Side-chain edits to a minibinder against the McjB C-terminal domain protein

The starting design is a 64-residue minibinder that meets its target with a set of beta strands and their adjoining loops. The target is a Microcin J25-processing protein McjB C-terminal domain-containing protein from Pseudomonas, possibly just one domain of it. All structures here are computed models, and every binding outcome is a prediction drawn from them rather than a measurement.

Target sequence: MLDISAVILKSKLGRTRKDAQVDTCSVFAAALYDFLIDRGIPTKMVTAVKKGLGAWAHAVVEVDGRYFDSLGEFSISTYRDRARIHPSVNIDVSYVPDTRADCFEEEFIEMYNFYLRMLNKAVA

Starting design: MVVKVRYAGKYYPALLLEVYGDSAYVNILYKGRVIFRQIKKSRISKKKKGTEEDKEEILRLLRQ

Predicted starting complex, target first:
Amino acid sequence: MLDISAVILKSKLGRTRKDAQVDTCSVFAAALYDFLIDRGIPTKMVTAVKKGLGAWAHAVVEVDGRYFDSLGEFSISTYRDRARIHPSVNIDVSYVPDTRADCFEEEFIEMYNFYLRMLNKAVA
Amino acid sequence: MVVKVRYAGKYYPALLLEVYGDSAYVNILYKGRVIFRQIKKSRISKKKKGTEEDKEEILRLLRQ
């Protein structure tokens, strides 16, 4: 069984590239999605959104009811700590299907290829 | 508020939902659909503005 979190952490992408967590988190999620699909692992690309009109968004992948981003396994509690959301603030989050189409555009395709290459190296 | 964002190589209309630190949370009108993204705040155009028609289209798509 592939240890998804271990692969992500060995890639060091989240720890060394803050853009994998913010501006290009969807590009990382797209690369991770394709990496897992290529290995026969059923995977969904989703966005965690604050309920309502989507006032908050973070792109992740879902495998077997667990969620992953560039820092490994993702949960609302880990995100709250990272985003410094006060413990008393109630945030209701839902996971909505996402698309990868924008991640292949010219601005992002080199970053996508880089993320995918680093994930592939982490398992080699 | 309706803005223009530099995203995926072009300027797209977007609903700006929240600014938090260096991040902005936006609903981007991307090629006939709405995508939910966390982007750098610097991607928001200070000169180009979205229109009310853009806002109406984004809201219409969100209700589908």

The binder faces a largely acidic surface. Its R37 forms salt bridges with target D98 and D102, its K40 with target D19, its K31 with target E105, and its R43 with target D23 and E107. Among the binder's aromatic residues, Y25 lies against target A55, W56 and A57, F36 against target V49 and V96, and Y7 against target D102 and F108.

Trial 1 makes Y30R and Q38I. Given these edits, the model expects greatly diminished binding. Binder Y30 had hydrogen-bonded to target E105 and rested on target A101 and D102, while binder Q38 touched target V22. The variant cannot be placed reliably, so its new contacts are unknown. The starting design remains the working design.

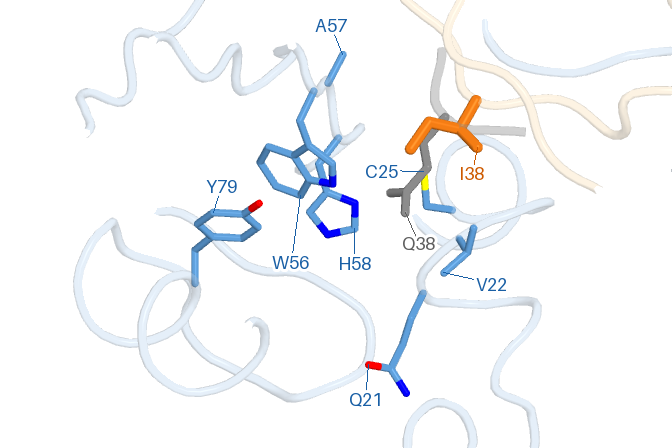
Q38I near target V22, W56 and A57, with the old side chain gray, the new one orange and target residues blue. These views use one predicted model apiece and draw its polar contacts as dashes; the description keeps to bonds found in a majority of the models.

In trial 2, variant A8G with R43K is predicted to be strongly affinity-lowering, and is dropped. No dependable pose emerges. Glycine removes the methyl group that met target E105 and F108, and lysine may be less able than arginine to span target D23 and E107.

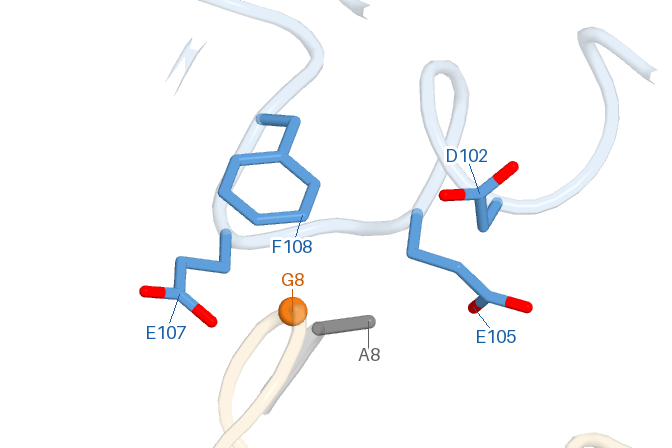
A8G laid onto the earlier design's pose, beside target E105, E107 and F108.

Trial 3 pairs I35L with Q38N. Should they be adopted, the target is expected to be held more tightly. Binder L35 rests on target D102 as isoleucine did. Position 38 trades its contact with target V22 for a hydrogen bond between its backbone and that of target D23, and binder R43 now reaches target F108. The strand may be seating better. Both edits enter the working design.

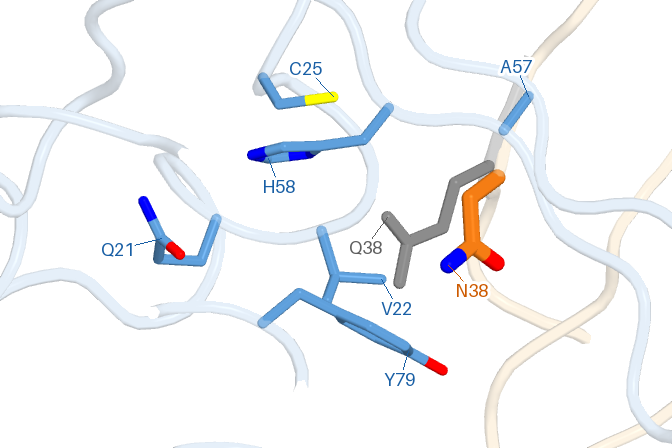
Q38N among target Q21, V22, C25 and A57.

Trial 4 makes G9A and R43A. Given this pair, the model expects far weaker binding, and neither is kept. The complex is too uncertain to read, but alanine cannot replace the salt bridges from binder R43 to target D23 and E107. A methyl at binder position 9 might also disturb its backbone hydrogen bond to target E107.

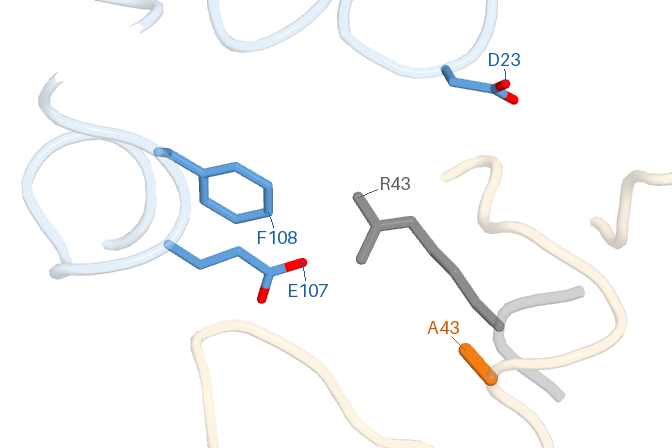
R43A beside target D23, E107 and F108.

In trial 5, the variant with E18Q, F36Y and K40R is computed to be affinity-enhancing. Binder Y36 covers target V49 and V96, whereas the working design's F36 reached only V96. Binder R40 repeats lysine's contacts with target D19 and D23, and binder Q18 only grazes target G54 and A55. Broader packing or less negative charge near an acidic target could explain the gain. All three edits are carried forward.

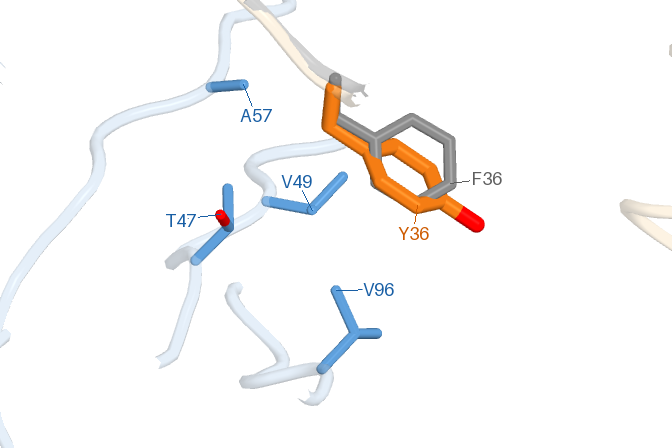
F36Y with target T47, V49, A57 and V96.

Trial 6 combines N38A and R43K. Should these be adopted, the predicted hold on the target is much weaker. Binder K43 keeps the salt bridge to target E107 but lets go of target D23 and F108. The backbone hydrogen bonds from binder positions 38 and 40 to target D23 also disappear, and a new salt bridge from binder R40 to that aspartate apparently cannot compensate. The working design stands.

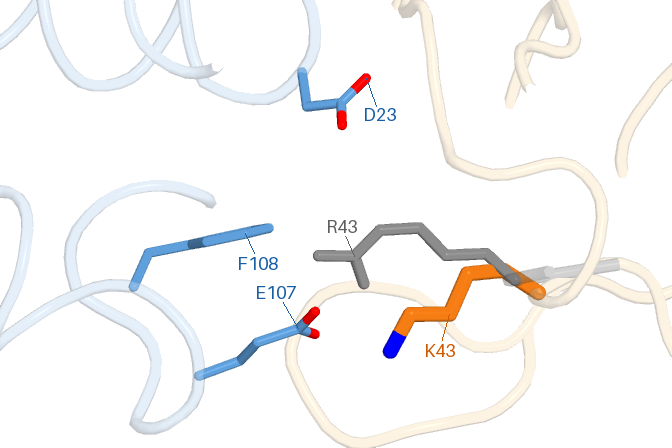
R43K beside target D23, E107 and F108.

Trial 7 makes L17E, Y30F and D54E. Given these, the model expects sharply diminished binding, so they are set aside. Binder F30 still lies against target D102 but lacks the hydroxyl to hydrogen-bond with target E105, and binder R43 leaves target F108. Binder positions 17 and 54 make no lasting contact before or after, though the added charge of E17 may be unwelcome near an acidic surface.

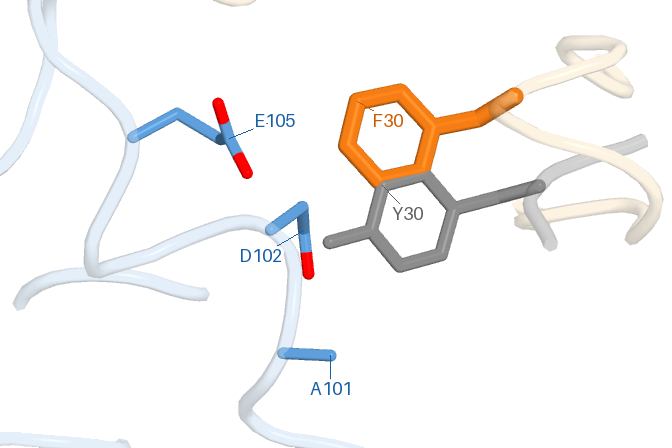
Y30F with target A101, D102 and E105.

In trial 8, variant N38V with R43Y is predicted to lower affinity greatly, and is discarded. Its placement is unresolved. Tyrosine has no positive charge for target D23 and E107, and branched valine may fit poorly where the backbone of binder N38 bonded to target D23.

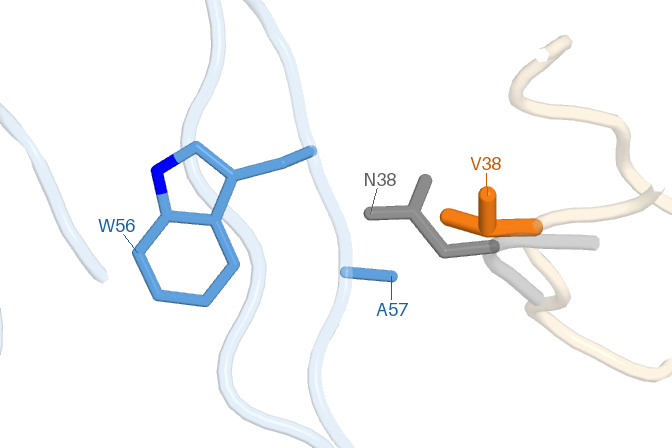
N38V near target W56 and A57.

Trial 9 brings G9H, Y20W and R33H. Should they be adopted, the target is expected to be held more weakly. Binder H9 adds packing against target E106 and E107, and binder W20 spreads onto target A55 and W56. However, binder H33 loses target T99, binder A8 and R43 leave target F108, and binder N38 loses its backbone bond to target D23. The new contacts seem worth less than those lost, and the edits are not kept.

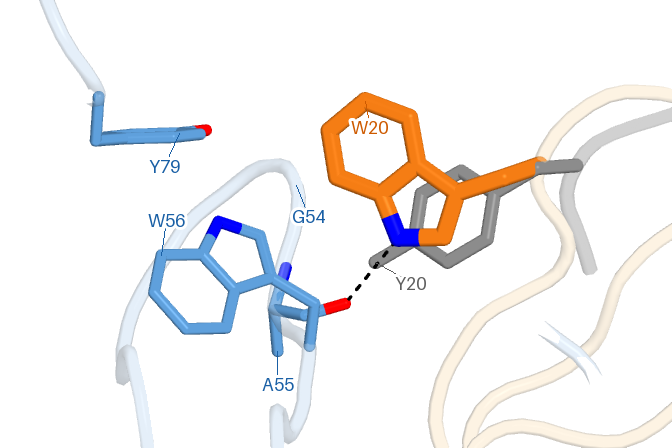
Y20W with target G54, A55 and W56.

Trial 10 makes Q18E and L35M. Given these edits, the model expects diminished binding. Binder E18 settles against target G54, and binder M35 reaches target T99 as well as D102, but a salt bridge from binder R6 to target E107 is lost. That loss or the restored negative charge may outweigh the extra packing. The working design is unchanged.

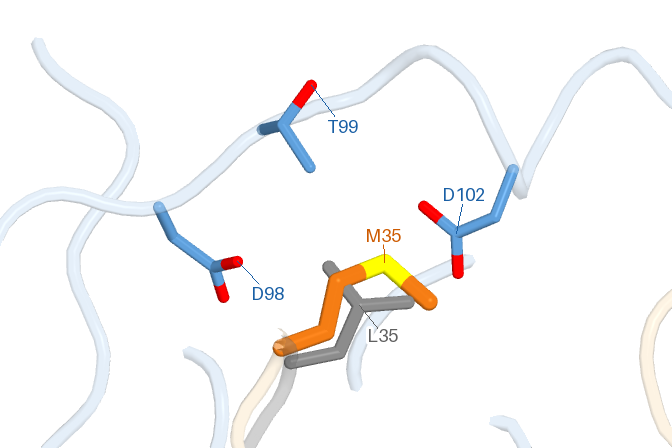
L35M with target D98, T99 and D102.

In trial 11, variant S23E with R43K is computed to be strongly affinity-lowering, and is dropped. There is no trustworthy pose to inspect. Binder S23 had only brushed target V22, and glutamate there may be repelled by nearby target acids. Lysine at binder position 43 may again fall short of arginine's reach.

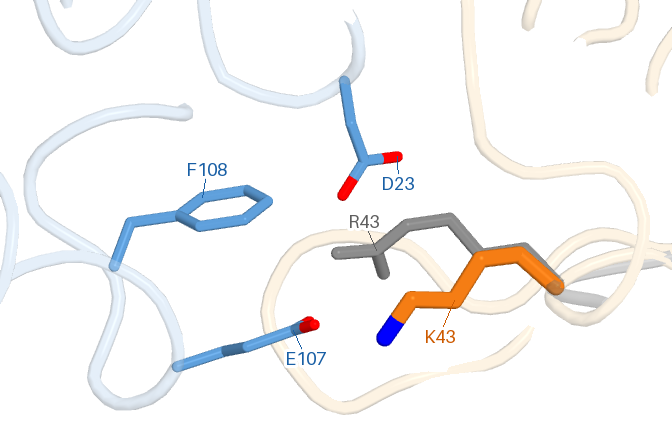
R43K laid onto the earlier design's pose, beside target D23, E107 and F108.

Trial 12 combines A8G, R37L and N38R. Should these be adopted, the predicted hold is far weaker, so none is retained. The model finds no convincing arrangement. Leucine cannot make the salt bridges that joined binder R37 to target D98 and D102, a plausible cost that cannot be separated from the other edits.

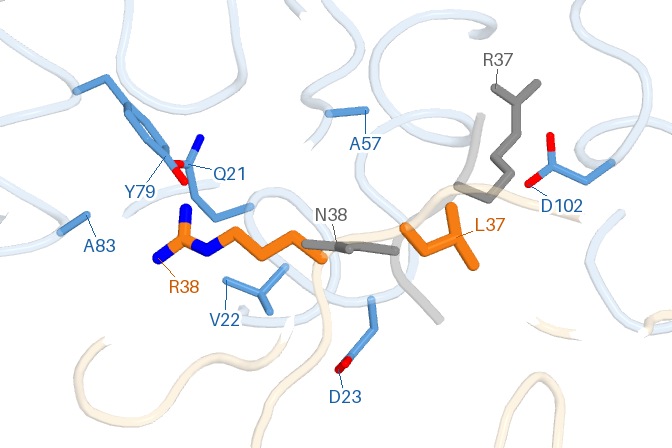
N38R and R37L with target V22, D23, A57 and D102.

Trial 13 makes Y25R, R37H and N38A. Given this set, the model expects much poorer binding, and the working design stays. The new contacts are uncertain. The edits remove the ring that lay on target A55, W56 and A57 and the amide at binder position 38, and offer target D98 and D102 only a shorter, mostly neutral histidine.

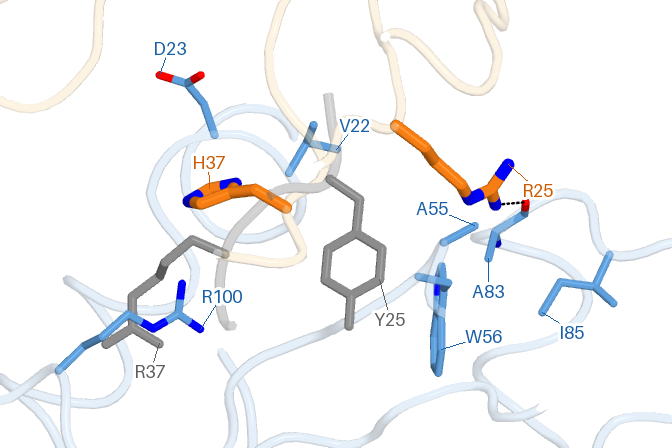
R37H and Y25R with target D23, A55, W56 and R100.

In trial 14, variant R6Q with N38K is predicted to be sharply affinity-lowering, and is set aside. Binder Q6 gives up the salt bridge to target E107. Binder K38 hydrogen-bonds to the backbone of target Q21 and touches target V22, in place of the backbone pairing with target D23. Either the lost charge pair or the redirected bond could be responsible.

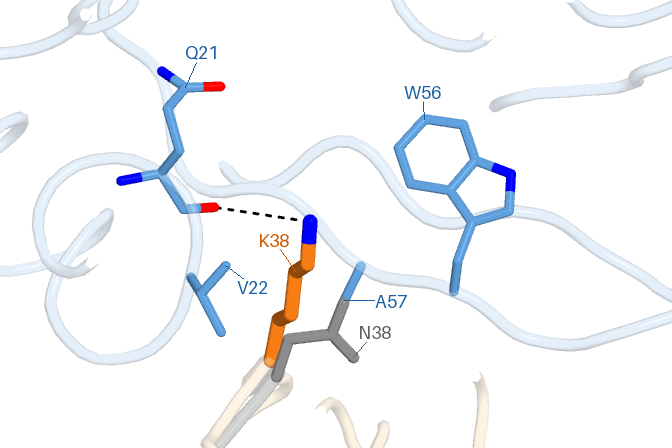
N38K near target Q21, V22, W56 and A57.

Trial 15 pairs Y36F with R43F. Should both be adopted, the target is expected to be held far more weakly, and neither is kept. No reliable complex results. Phenylalanine at binder position 36 sat against target V96 in earlier designs, so suspicion falls more on the loss of binder R43 and its salt bridges.

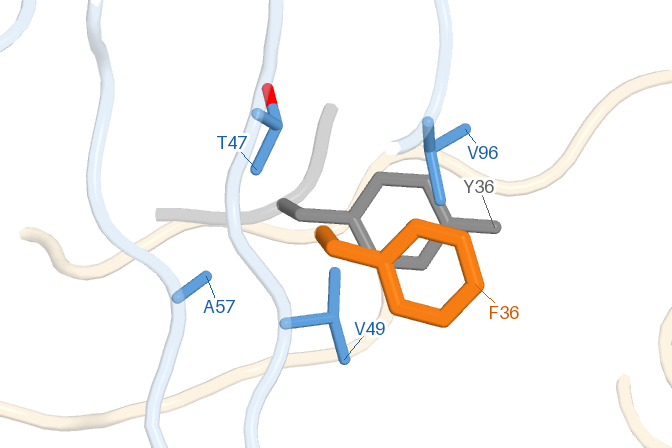
Y36F with target T47, V49, A57 and V96.

Trial 16 makes Y20I and S23V. Given these edits, the model expects improved binding. Binder V23 rests against target V22, which serine only skimmed. Binder I20 makes no lasting contact, but binder Q18 takes over tyrosine's hydrogen bonds to the backbone of target G54 and A55, and binder L17 meets target A55. These gains seem to outweigh binder R43 leaving target F108 and binder N38 losing its backbone-to-backbone bond with target D23. Both edits join the working design.

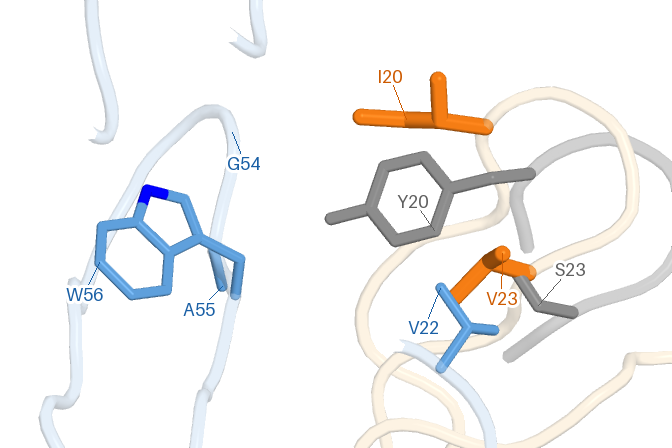
Y20I and S23V with target V22, G54, A55 and W56.

In trial 17, the variant with L17V, K31I and I39V is computed to be affinity-lowering. Binder V17 touches target G54 and A55, and binder V39 stays at the fringe of the interface. Binder I31 forfeits the salt bridge to target E105, and binder Q18 loses its hydrogen bonds to the target backbone. These polar losses probably contribute, and the edits are dropped.

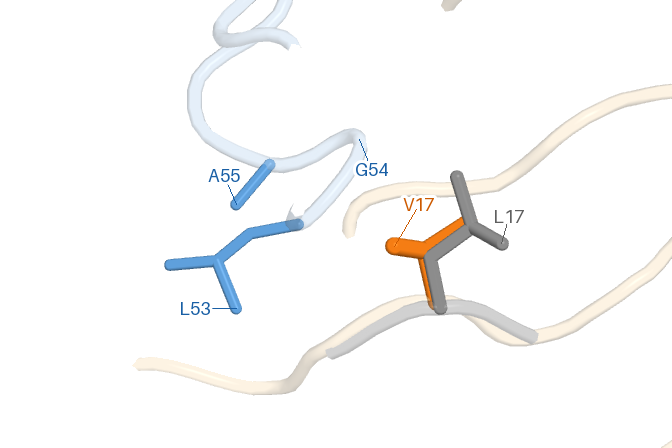
L17V beside target L53, G54 and A55.

Trial 18 combines Y25Q, N38L and R43N. Should they be adopted, the predicted hold is much weaker, so none is carried forward. The pose is indeterminate. Binder N38 had been hydrogen-bonding to the backbone of target D23 and A57, which a leucine side chain cannot do, and the ring of binder Y25 and charge of binder R43 go at the same time.

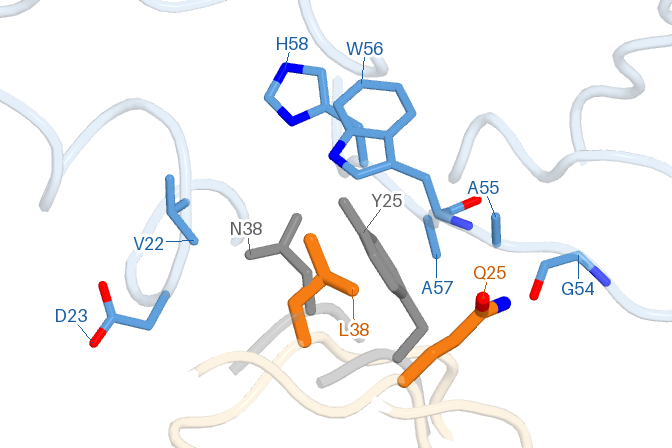
Y25Q and N38L with target D23, A55, W56 and A57.

Trial 19 makes Y25R and R33E. Given this pair, the model expects greatly diminished binding, and neither is kept. Binder R25 hydrogen-bonds to target Y79 and the backbone of target A55 but no longer covers target A57, while binder Q18 loses its bonds to target G54 and A55. Binder E33 scarcely reaches target T99, where arginine had rested, and may be repelled by the neighboring target acids.

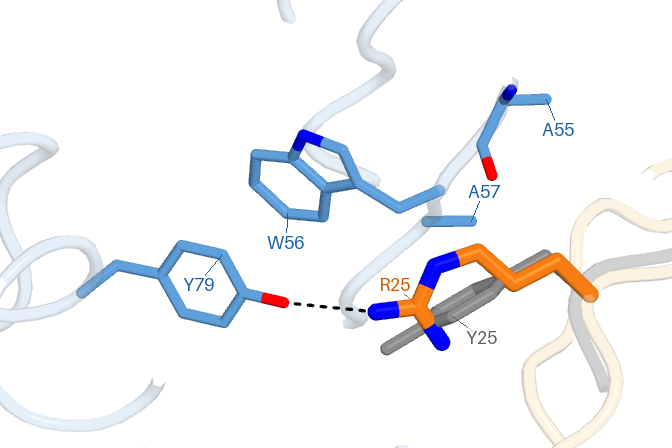
Y25R with target A55, W56, A57 and Y79.

The best design overall is the one from trial 16, carrying E18Q, Y20I, S23V, I35L, F36Y, Q38N and K40R. It is predicted to bind far better than the start, and its interface is modeled with confidence.

Final design: MVVKVRYAGKYYPALLLQVIGDVAYVNILYKGRVLYRNIRKSRISKKKKGTEEDKEEILRLLRQ

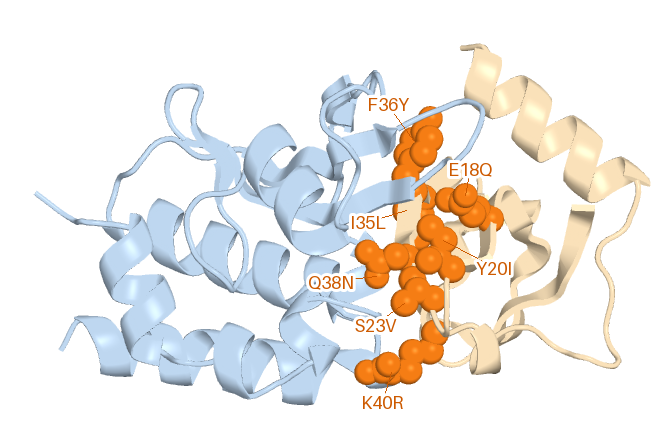
The whole final complex, with the target pale blue, the binder pale orange and side chains that differ from the start as orange spheres.

The predictions favor a binder that meets this target's acids with positive side chains. Since edits always came in groups, each positional preference is an inference. The best supported is arginine at binder position 43, whose broad guanidinium group can bridge target D23 and E107: every variant replacing it, even with lysine, is predicted to bind far worse. The favored design also keeps binder R37 for target D98 and D102, binder R40 for target D19, and binder K31 and the hydroxyl of binder Y30 for target E105.

Around those charges, the predictions favor tyrosine at binder position 25 over target A55 to A57, tyrosine at 36 over target T47, V49 and V96, and modest hydrophobic side chains at binder positions 23 and 35, against target V22 and D102 respectively. Neutral amides, binder Q18 and N38, suit the exposed target backbone. Binder Y7, never varied, and the small loop residues A8 and G9 cover the patch around target E107 and F108.

The predictions argue against adding acidic residues to the binding face, removing its arginines, or putting aliphatic or basic side chains at binder position 38. They also disfavor extra packing that comes at the cost of established salt bridges.